# A nanobody against a Planctomycetota AlpA family regulator

A tryptophan, set in a helix near the end of the chain, marks the site examined here on an AlpA family transcriptional regulator from Planctomycetota. Around it lie small nonpolar side chains, an asparagine and several glutamates. The binder is a 117-residue nanobody, numbered sequentially rather than by an antibody scheme.

Target, possibly one domain of the protein: MAETLSPLMIDASEAARLIGVSKATWARMDSAGKVPAPVRLSAGCIRWRFAELSAWCAVGCPSRVEWEAANEQGGPPR

Starting binder: QVQLQESGGGLVQPGGSLRLSCAASGSIFRGSVMGWYRQAPGKQRELVAAILANGRAGYADSVKGRFTISRDNAKNTVYLQMNSLKPEDTAVYYCTAFRLRTGAEYWGQGTQVTVSS

Computed backbone of the complex, before any changes:
Amino acid sequence: MAETLSPLMIDASEAARLIGVSKATWARMDSAGKVPAPVRLSAGCIRWRFAELSAWCAVGCPSRVEWEAANEQGGPPR
Amino acid sequence: QVQLQESGGGLVQPGGSLRLSCAASGSIFRGSVMGWYRQAPGKQRELVAAILANGRAGYADSVKGRFTISRDNAKNTVYLQMNSLKPEDTAVYYCTAFRLRTGAEYWGQGTQVTVSS
């Protein structure tokens, strides 16, 4: 049986590589809210969830605001 | 206690269709990215389709144009309509929910889809 090793969490360098941009570009996109928000594991240690980035890519890489709003629990009352 | 429950799997001939359903608790369903993953024997688990709470959907390249994900928010149910099925679509299909605010992931038990002549 073949096993596949997938990281649960990836750093900015690996996230940039998987998306096909430079690390500097990824950092600017992160600062501009164009990618999902990272998880802070400790001071100065931030990661992205691989599963979250995979779903984000599948739906066309929406901005952080769009991504979070599209998945927000409970919309405005009707 | 089962939080996500898949149904609709089965045996089908190539070119056939199946519709998978996944019922979720409202507390898990609302505000989640709902999705379907699949895993064939000896292969890694792969994302098939995802649908956001607002209905925006995305697909793996291998299923685009053949599969459609949808959600019925009133029934807390997500569906996967699978058309033009091929033998390579044979796998266990898992319903998933990902809660963005907490990072929690929920997985169903899976439903078998077999495409064989």
């Amino acid at each position: 049986m073949a096993e596949t090793l997938s990281p649960l969490m990836i750093d900015a360098s690996e996230a940039a590589r998987l998306i096909g941009v430079s690390k500097a570009t990824w950092a600017r996109m992160d600062s501009a809210g164009k990618v999902p928000a990272p998880v802070r594991l400790s001071a100065g240690c931030i990661r992205w969830r691989f599963a979250e980035l995979s779903a984000w890519c599948a739906v066309g890489c929406p901005s952080r605001v769009e991504w979070e709003a599209a998945n927000e629990q409970g919309g405005p009352p009707r | 206690q089962v939080q996500l429950q898949e149904s609709g799997g089965g045996l089908v001939q190539p070119g056939g269709s199946l519709r998978l359903s996944c019922a979720a608790s409202g507390s898990i369903f609302r505000g989640s990215v709902m999705g379907w993953y699949r895993q064939a024997p000896g292969k890694q688990r792969e994302l098939v389709a995802a649908i956001l709470a607002n209905g925006r959907a995305g697909y793996a390249d291998s299923v685009k144009g053949r599969f459609t994900i949808s959600r019925d928010n009133a029934k807390n149910t997500v569906y996967l309509q699978m058309n033009s099925l091929k033998p390579e679509d044979t796998a266990v299909y898992y319903c998933t929910a990902f809660r963005l605010r907490t990072g929690a992931e929920y997985w169903g038990q899976g439903t078998q889809v077999t495409v064989s002549s």

Structures and outcomes alike come from computed comparisons of modelled interfaces, not from measurement. Each variant is compared with its parent, the best design up to that point.

Initially, the binder's CDR2 places L52 against the target's V59, W67, A70 and N71, with N54 and R56 hydrogen-bonding to target backbone. CDR3 reaches the target's R49, E52 and W67 through F98 and L100.

## The surface around W67 and N71

The first variant is V33I+R99K. The binder's V33, in CDR1, only grazes the target's A55, W67 and N71, as R99 in CDR3 grazes Q73. Given these substitutions, the binder is predicted to bind better, and the variant becomes the parent. I33 rests against W67 and N71, K99 has no lasting contact, and the binder's Y59 gains a backbone hydrogen bond with the target's A58. Isoleucine's extra carbon plausibly fills a gap, although the substitutions are not tested separately.

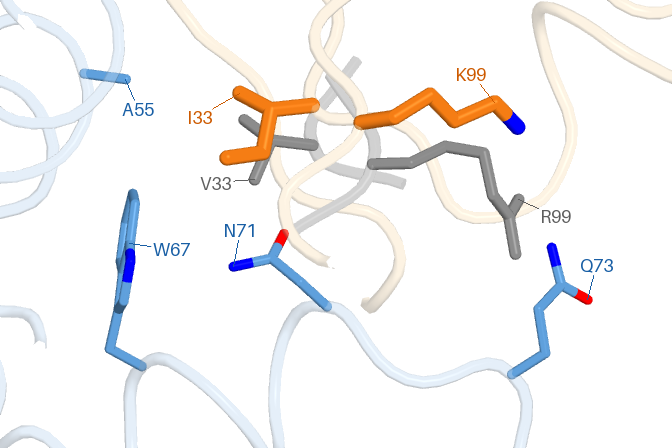
V33I+R99K near target A55, W67, N71 and Q73, with old side chains in gray, new ones in orange and target residues in blue. Throughout, dashed lines are the polar contacts of just the one model drawn; the text follows the consensus of the predictions, so the two can differ.

In G31N+L100F, CDR1 replaces a glycine that brushes the target's N71 and Q73, and CDR3 a leucine lying against E52, W67, E68 and N71. Computationally, this variant binds comparably to the parent, which is retained. N31 stays peripheral, F100 exchanges E52 for E72, and the binder's R101 forms a salt bridge with E72. The ring seems to redistribute contact without adding much.

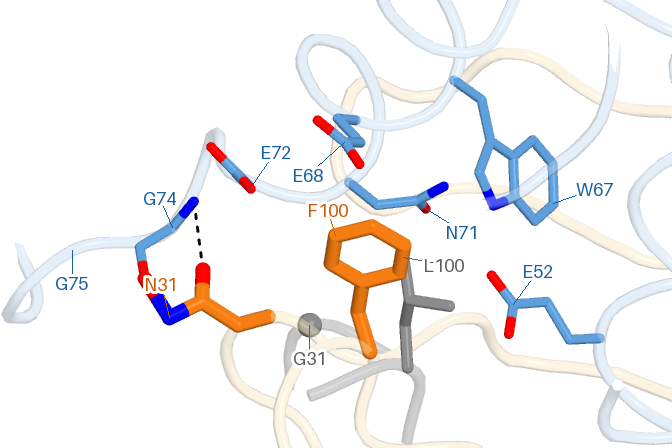
L100F+G31N with target E52, W67, E68, N71 and E72.

R56N+L100I alters the same leucine along with R56, which hydrogen-bonds to the target's V59 backbone and leans on V59 and P62. In silico, the pair looks like a downgrade. N56 hardly reaches V59, and I100 keeps the leucine's contacts except E68. Asparagine is probably too short to stand in for arginine, though I100 may share the cost.

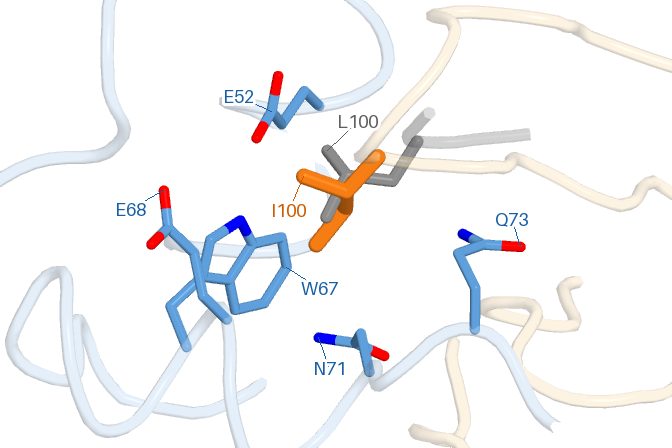
L100I with target E52, W67, E68 and N71.

## The flanks at R49 and V59

F98Y+G103R concerns CDR3, where F98 lies against the target's R49, A51 and E52, and G103 skims R49. The computed result is essentially unaltered binding, so the parent stands. Y98 hydrogen-bonds to E52 but leaves A51, R103 meets V39 and R49, and the binder's E105 forms a salt bridge with R49. These exposed polar interactions may only repay the cost of displacing water.

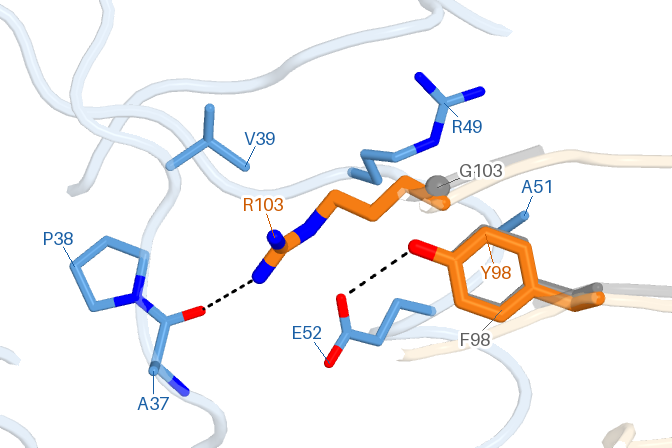
F98Y+G103R with target V39, R49, A51 and E52.

R56W+F98P+R101W removes the arginine bonded to the target's V59, the ring beside R49 and E52, and a CDR3 arginine that just reaches P77. Predicted binding is greatly diminished. No reliable arrangement of the complex emerges, so contacts cannot apportion the loss. Giving up both flanks at once is a plausible cause, and proline may also distort CDR3.

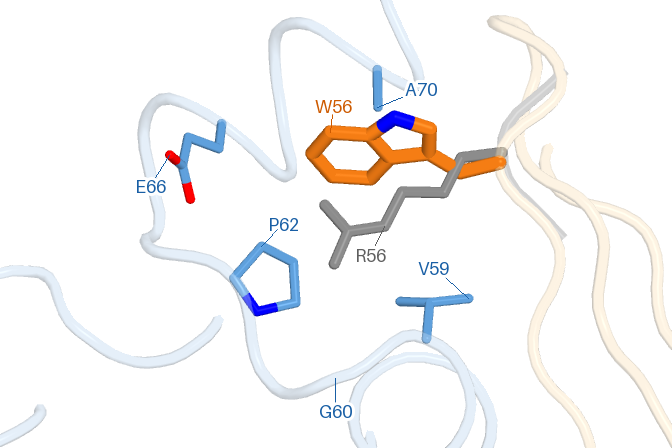
R56W with target V59, G60, P62, E66 and A70.

G31F+L52G changes the glycine near the target's N71 and Q73 and the leucine spanning V59, W67, A70 and N71. The pair is predicted to weaken binding severely, and the binder cannot be placed with any certainty. Removing the leucine side chain would presumably leave a hollow over this largely nonpolar patch, though F31 may also interfere.

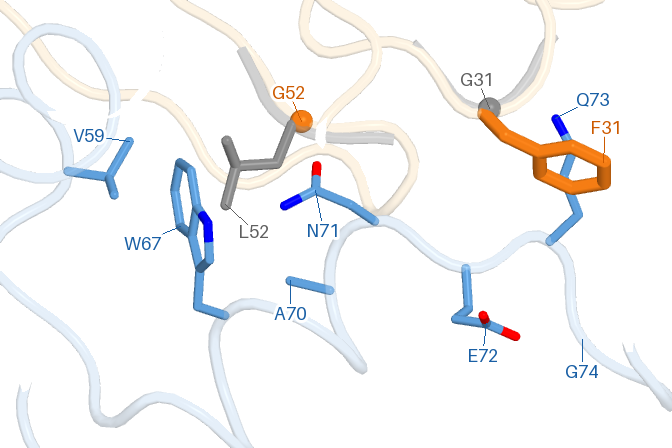
L52G+G31F, overlaid on the parent's pose, with target V59, W67, A70, N71 and Q73.

R101S+G103R replaces CDR3 residues in marginal contact with the target's P77 and R49, respectively. With these substitutions, the binder is expected to bind worse. S101 brushes Q73, while R103 meets V39 and makes a backbone hydrogen bond to R49. Elsewhere, the binder's Y59 loses its bond to A58, F98 leaves A51, and L100 leaves W67. Since G103R was tolerated alongside F98Y, either the serine is costly or the tyrosine was compensating.

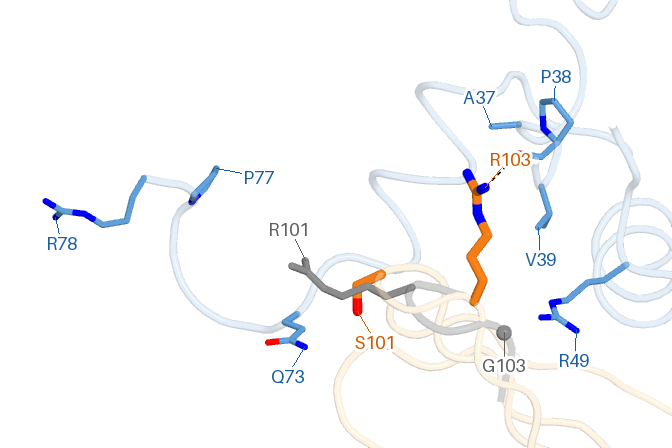
G103R+R101S with target V39, R49, Q73 and P77.

## The nonpolar patch and its acidic border

I33A+R56N shortens the isoleucine against the target's W67 and N71 and the arginine against V59 and P62. Computationally, the variant compares very unfavorably with the parent. A33 retains only a trace of contact with N71, N56 with V59, and the binder's Y59 loses its backbone bond. The drop exceeds that of R56N+L100I, suggesting that bulk at position 33 matters in its own right.

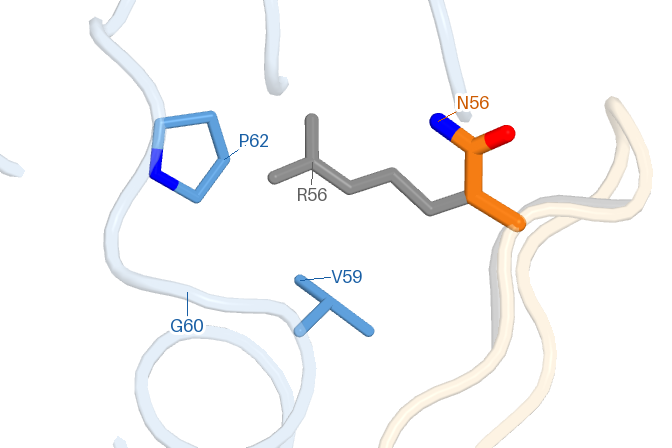
R56N with target V59, G60 and P62.

I33L+Y59D+L100K changes that isoleucine, the CDR2 tyrosine bonded to the target's A58, and the leucine against E52, W67, E68 and N71. The modelled result is a step down. L33 trades N71 for A55, D59 loses the backbone bond, and K100 forms a salt bridge with E52 but leaves W67 and E68. The binder's L52 and F98 also shed contacts. The new charge pair apparently cannot offset the looser fit.

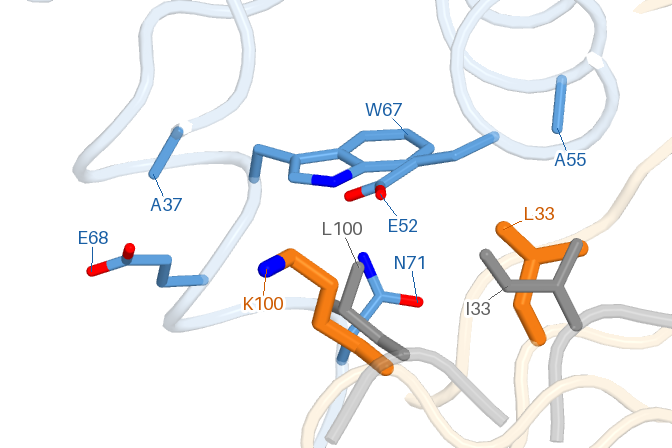
L100K+I33L with target E52, A55, W67, E68 and N71.

L52I+R56G alters both the leucine over the target's V59, W67, A70 and N71 and the arginine reaching V59 and P62. The calculation predicts far weaker binding and gives no dependable structure of the complex. Glycine cannot supply the arginine's side-chain bond, and isoleucine, branching closer to the backbone, may fit poorly. Their shares are unresolved.

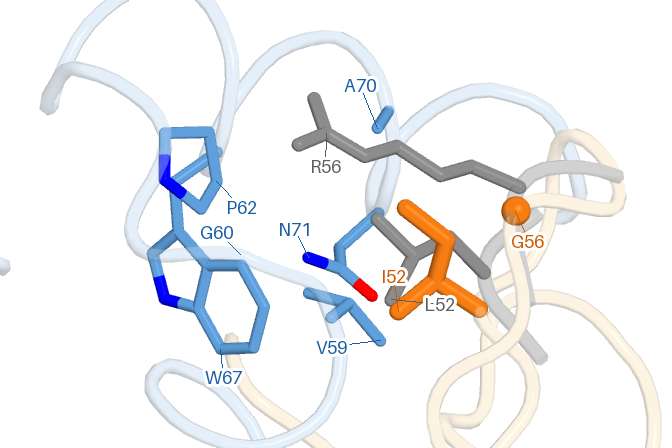
L52I+R56G with target V59, P62, W67, A70 and N71.

G31K+L100T returns to the glycine near the target's N71 and Q73 and the leucine against E52, W67, E68 and N71. Predicted binding is enhanced, and this variant becomes the parent. K31 reaches E72, and T100 keeps the leucine's contacts except E68, which now forms a salt bridge with the binder's R101. R101 also meets A37, and G103 gains a backbone bond to R49, although Y59 loses its bond to A58. Lysine plausibly suits this acidic border, and the smaller threonine may make room for R101.

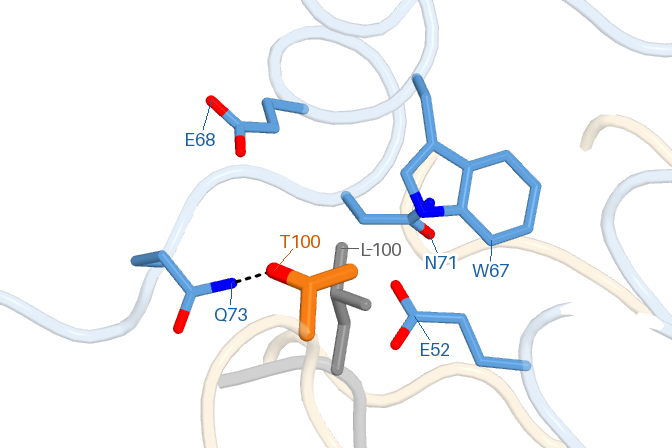
L100T with target E52, W67, E68 and N71.

A53P+A57G+R101K involves two CDR2 alanines and CDR3. A53 touches the target's N71 and bonds to it through the backbone, A57 grazes V59, and R101 contacts A37 and pairs with E68. The combination is expected to strengthen binding and is carried forward. P53 keeps the N71 contact without the bond, G57 remains marginal, and K101 and K31 both form salt bridges with E72. The binder's I33 gains A55 and R56 regains P62, while G103 and E105 release R49. Charge pairing at E72 and a proline-stiffened CDR2 are possible explanations, neither tested alone.

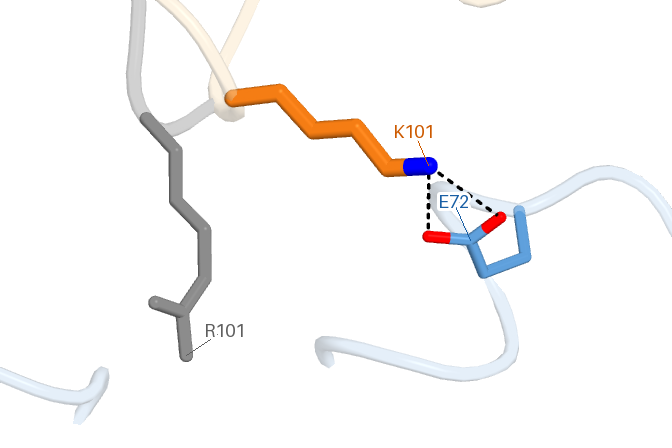
R101K with target E72, the earlier binder overlaid on the variant's pose.

## CDR2 along V59 and A70

L52T+E105M replaces the leucine now on the target's V59, W67 and A70, and a CDR3 glutamate faintly touching L8 and A51. So altered, the binder is predicted to bind worse. T52 holds only A70, M105 scarcely meets A51, and the salt bridge from K31 to E72 disappears. Threonine is probably too small and polar to cover the patch.

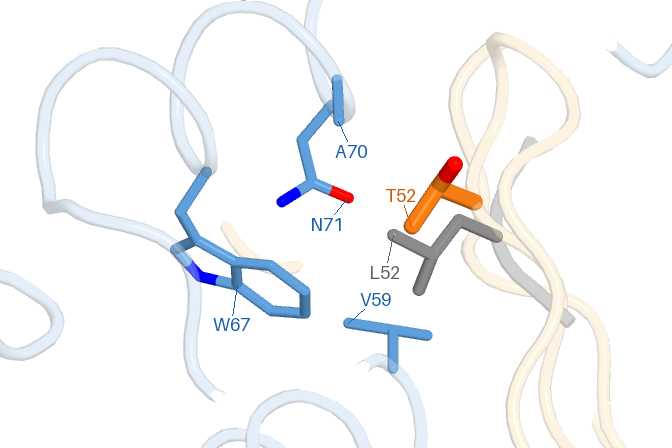
L52T with target V59, W67, A70 and N71.

R56W+G57W replaces the arginine bonded to the target's V59 and the neighboring glycine, which skims that residue. Computationally, this variant binds far less well than the parent. W56 covers V59, P62, A70 and R78 but lacks the hydrogen bond, and W57 makes a backbone bond to R78. The binder's L52 shifts from V59 and A70 toward N71, and I33 leaves A55. Despite added contacts from T100 and K101, the bulky rings seem to pry CDR2 out of position.

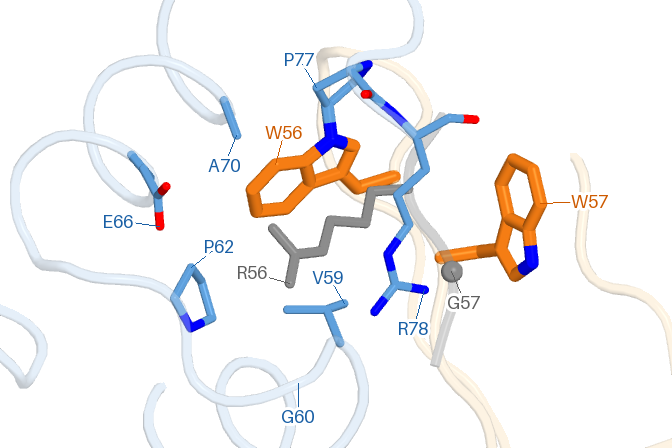
R56W+G57W with target V59, P62, A70 and R78.

N54V+G57I+G103E changes the asparagine that touches and backbone-bonds to the target's A70, plus the glycines near V59 and R49. In silico, it looks like a large downgrade. V54 touches A70 and Q73 without that bond, I57 remains marginal, and E103 meets L41. The binder's Y37 gains a bond to A51 and T100 meets N71, but K31 loses its salt bridge, I33 leaves A55, and Y59 loses the A58 bond that the parent had recovered. Branched residues may disfavor the backbone shape CDR2 needs.

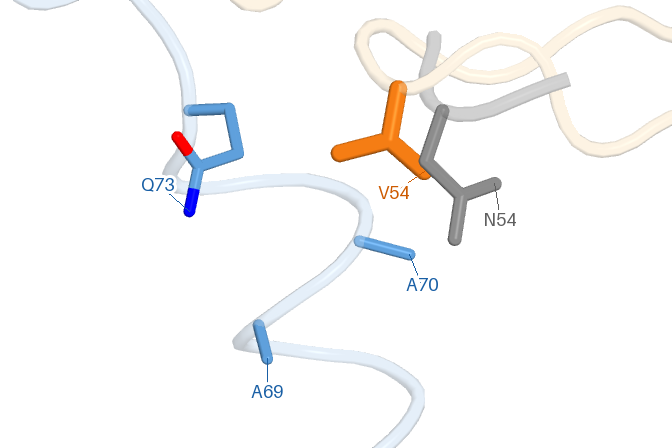
N54V with target A69, A70 and Q73.

G58M+Y59M replaces the binder's glycine that grazes the target's A58 and V59, and the tyrosine whose backbone bonds to A58. Computed binding is much weaker, with no trustworthy placement of the binder. Methionine could in principle keep a backbone bond, so crowding at position 58 is a reasonable guess, although loss of the tyrosine ring may contribute.

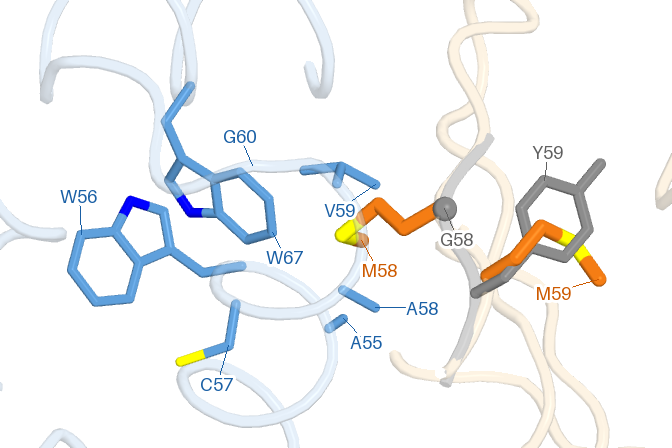
G58M+Y59M, overlaid on the parent's pose, with target A55, A58, V59 and W67.

## The assembled interface

The best design carries G31K+V33I+A53P+A57G+R99K+L100T+R101K. It is predicted to bind far better than the starting nanobody, with moderate confidence in the modelled interface.

Final binder: QVQLQESGGGLVQPGGSLRLSCAASGSIFRKSIMGWYRQAPGKQRELVAAILPNGRGGYADSVKGRFTISRDNAKNTVYLQMNSLKPEDTAVYYCTAFKTKTGAEYWGQGTQVTVSS

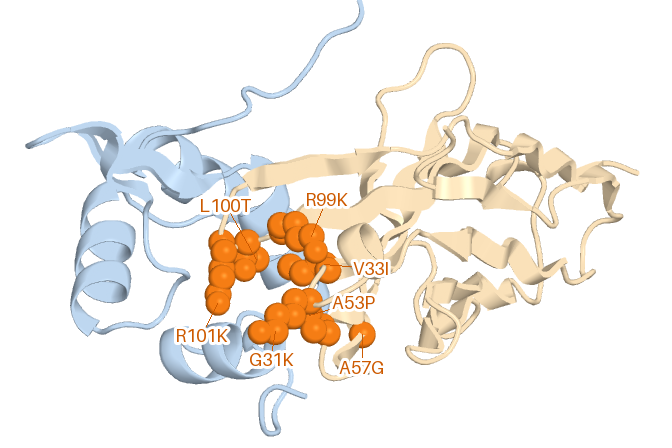
The whole final complex, with the target in pale blue, the binder in pale orange and side chains that differ from the start as orange spheres.

Because substitutions always come in groups, preferences at single positions remain inferences. The predictions favor medium-sized aliphatic side chains over the target's A55, V59, W67 and A70, specifically isoleucine at binder position 33 and leucine at 52. Around these, they favor R56 reaching the V59 backbone and P62, and the backbone bonds from N54 to A70 and Y59 to A58. Proline is accommodated at 53, and glycine is favored at 57 and 58.

On the polar border, the predictions favor lysines at 31 and 101 facing the target's E72, and an aromatic ring at 98 beside R49 and E52. Position 100 appears more forgiving, with threonine sufficient against E52. The predictions disfavor shrinking 33 or 52, replacing R56, crowding CDR2, and gaining peripheral contacts at the expense of the fit around W67.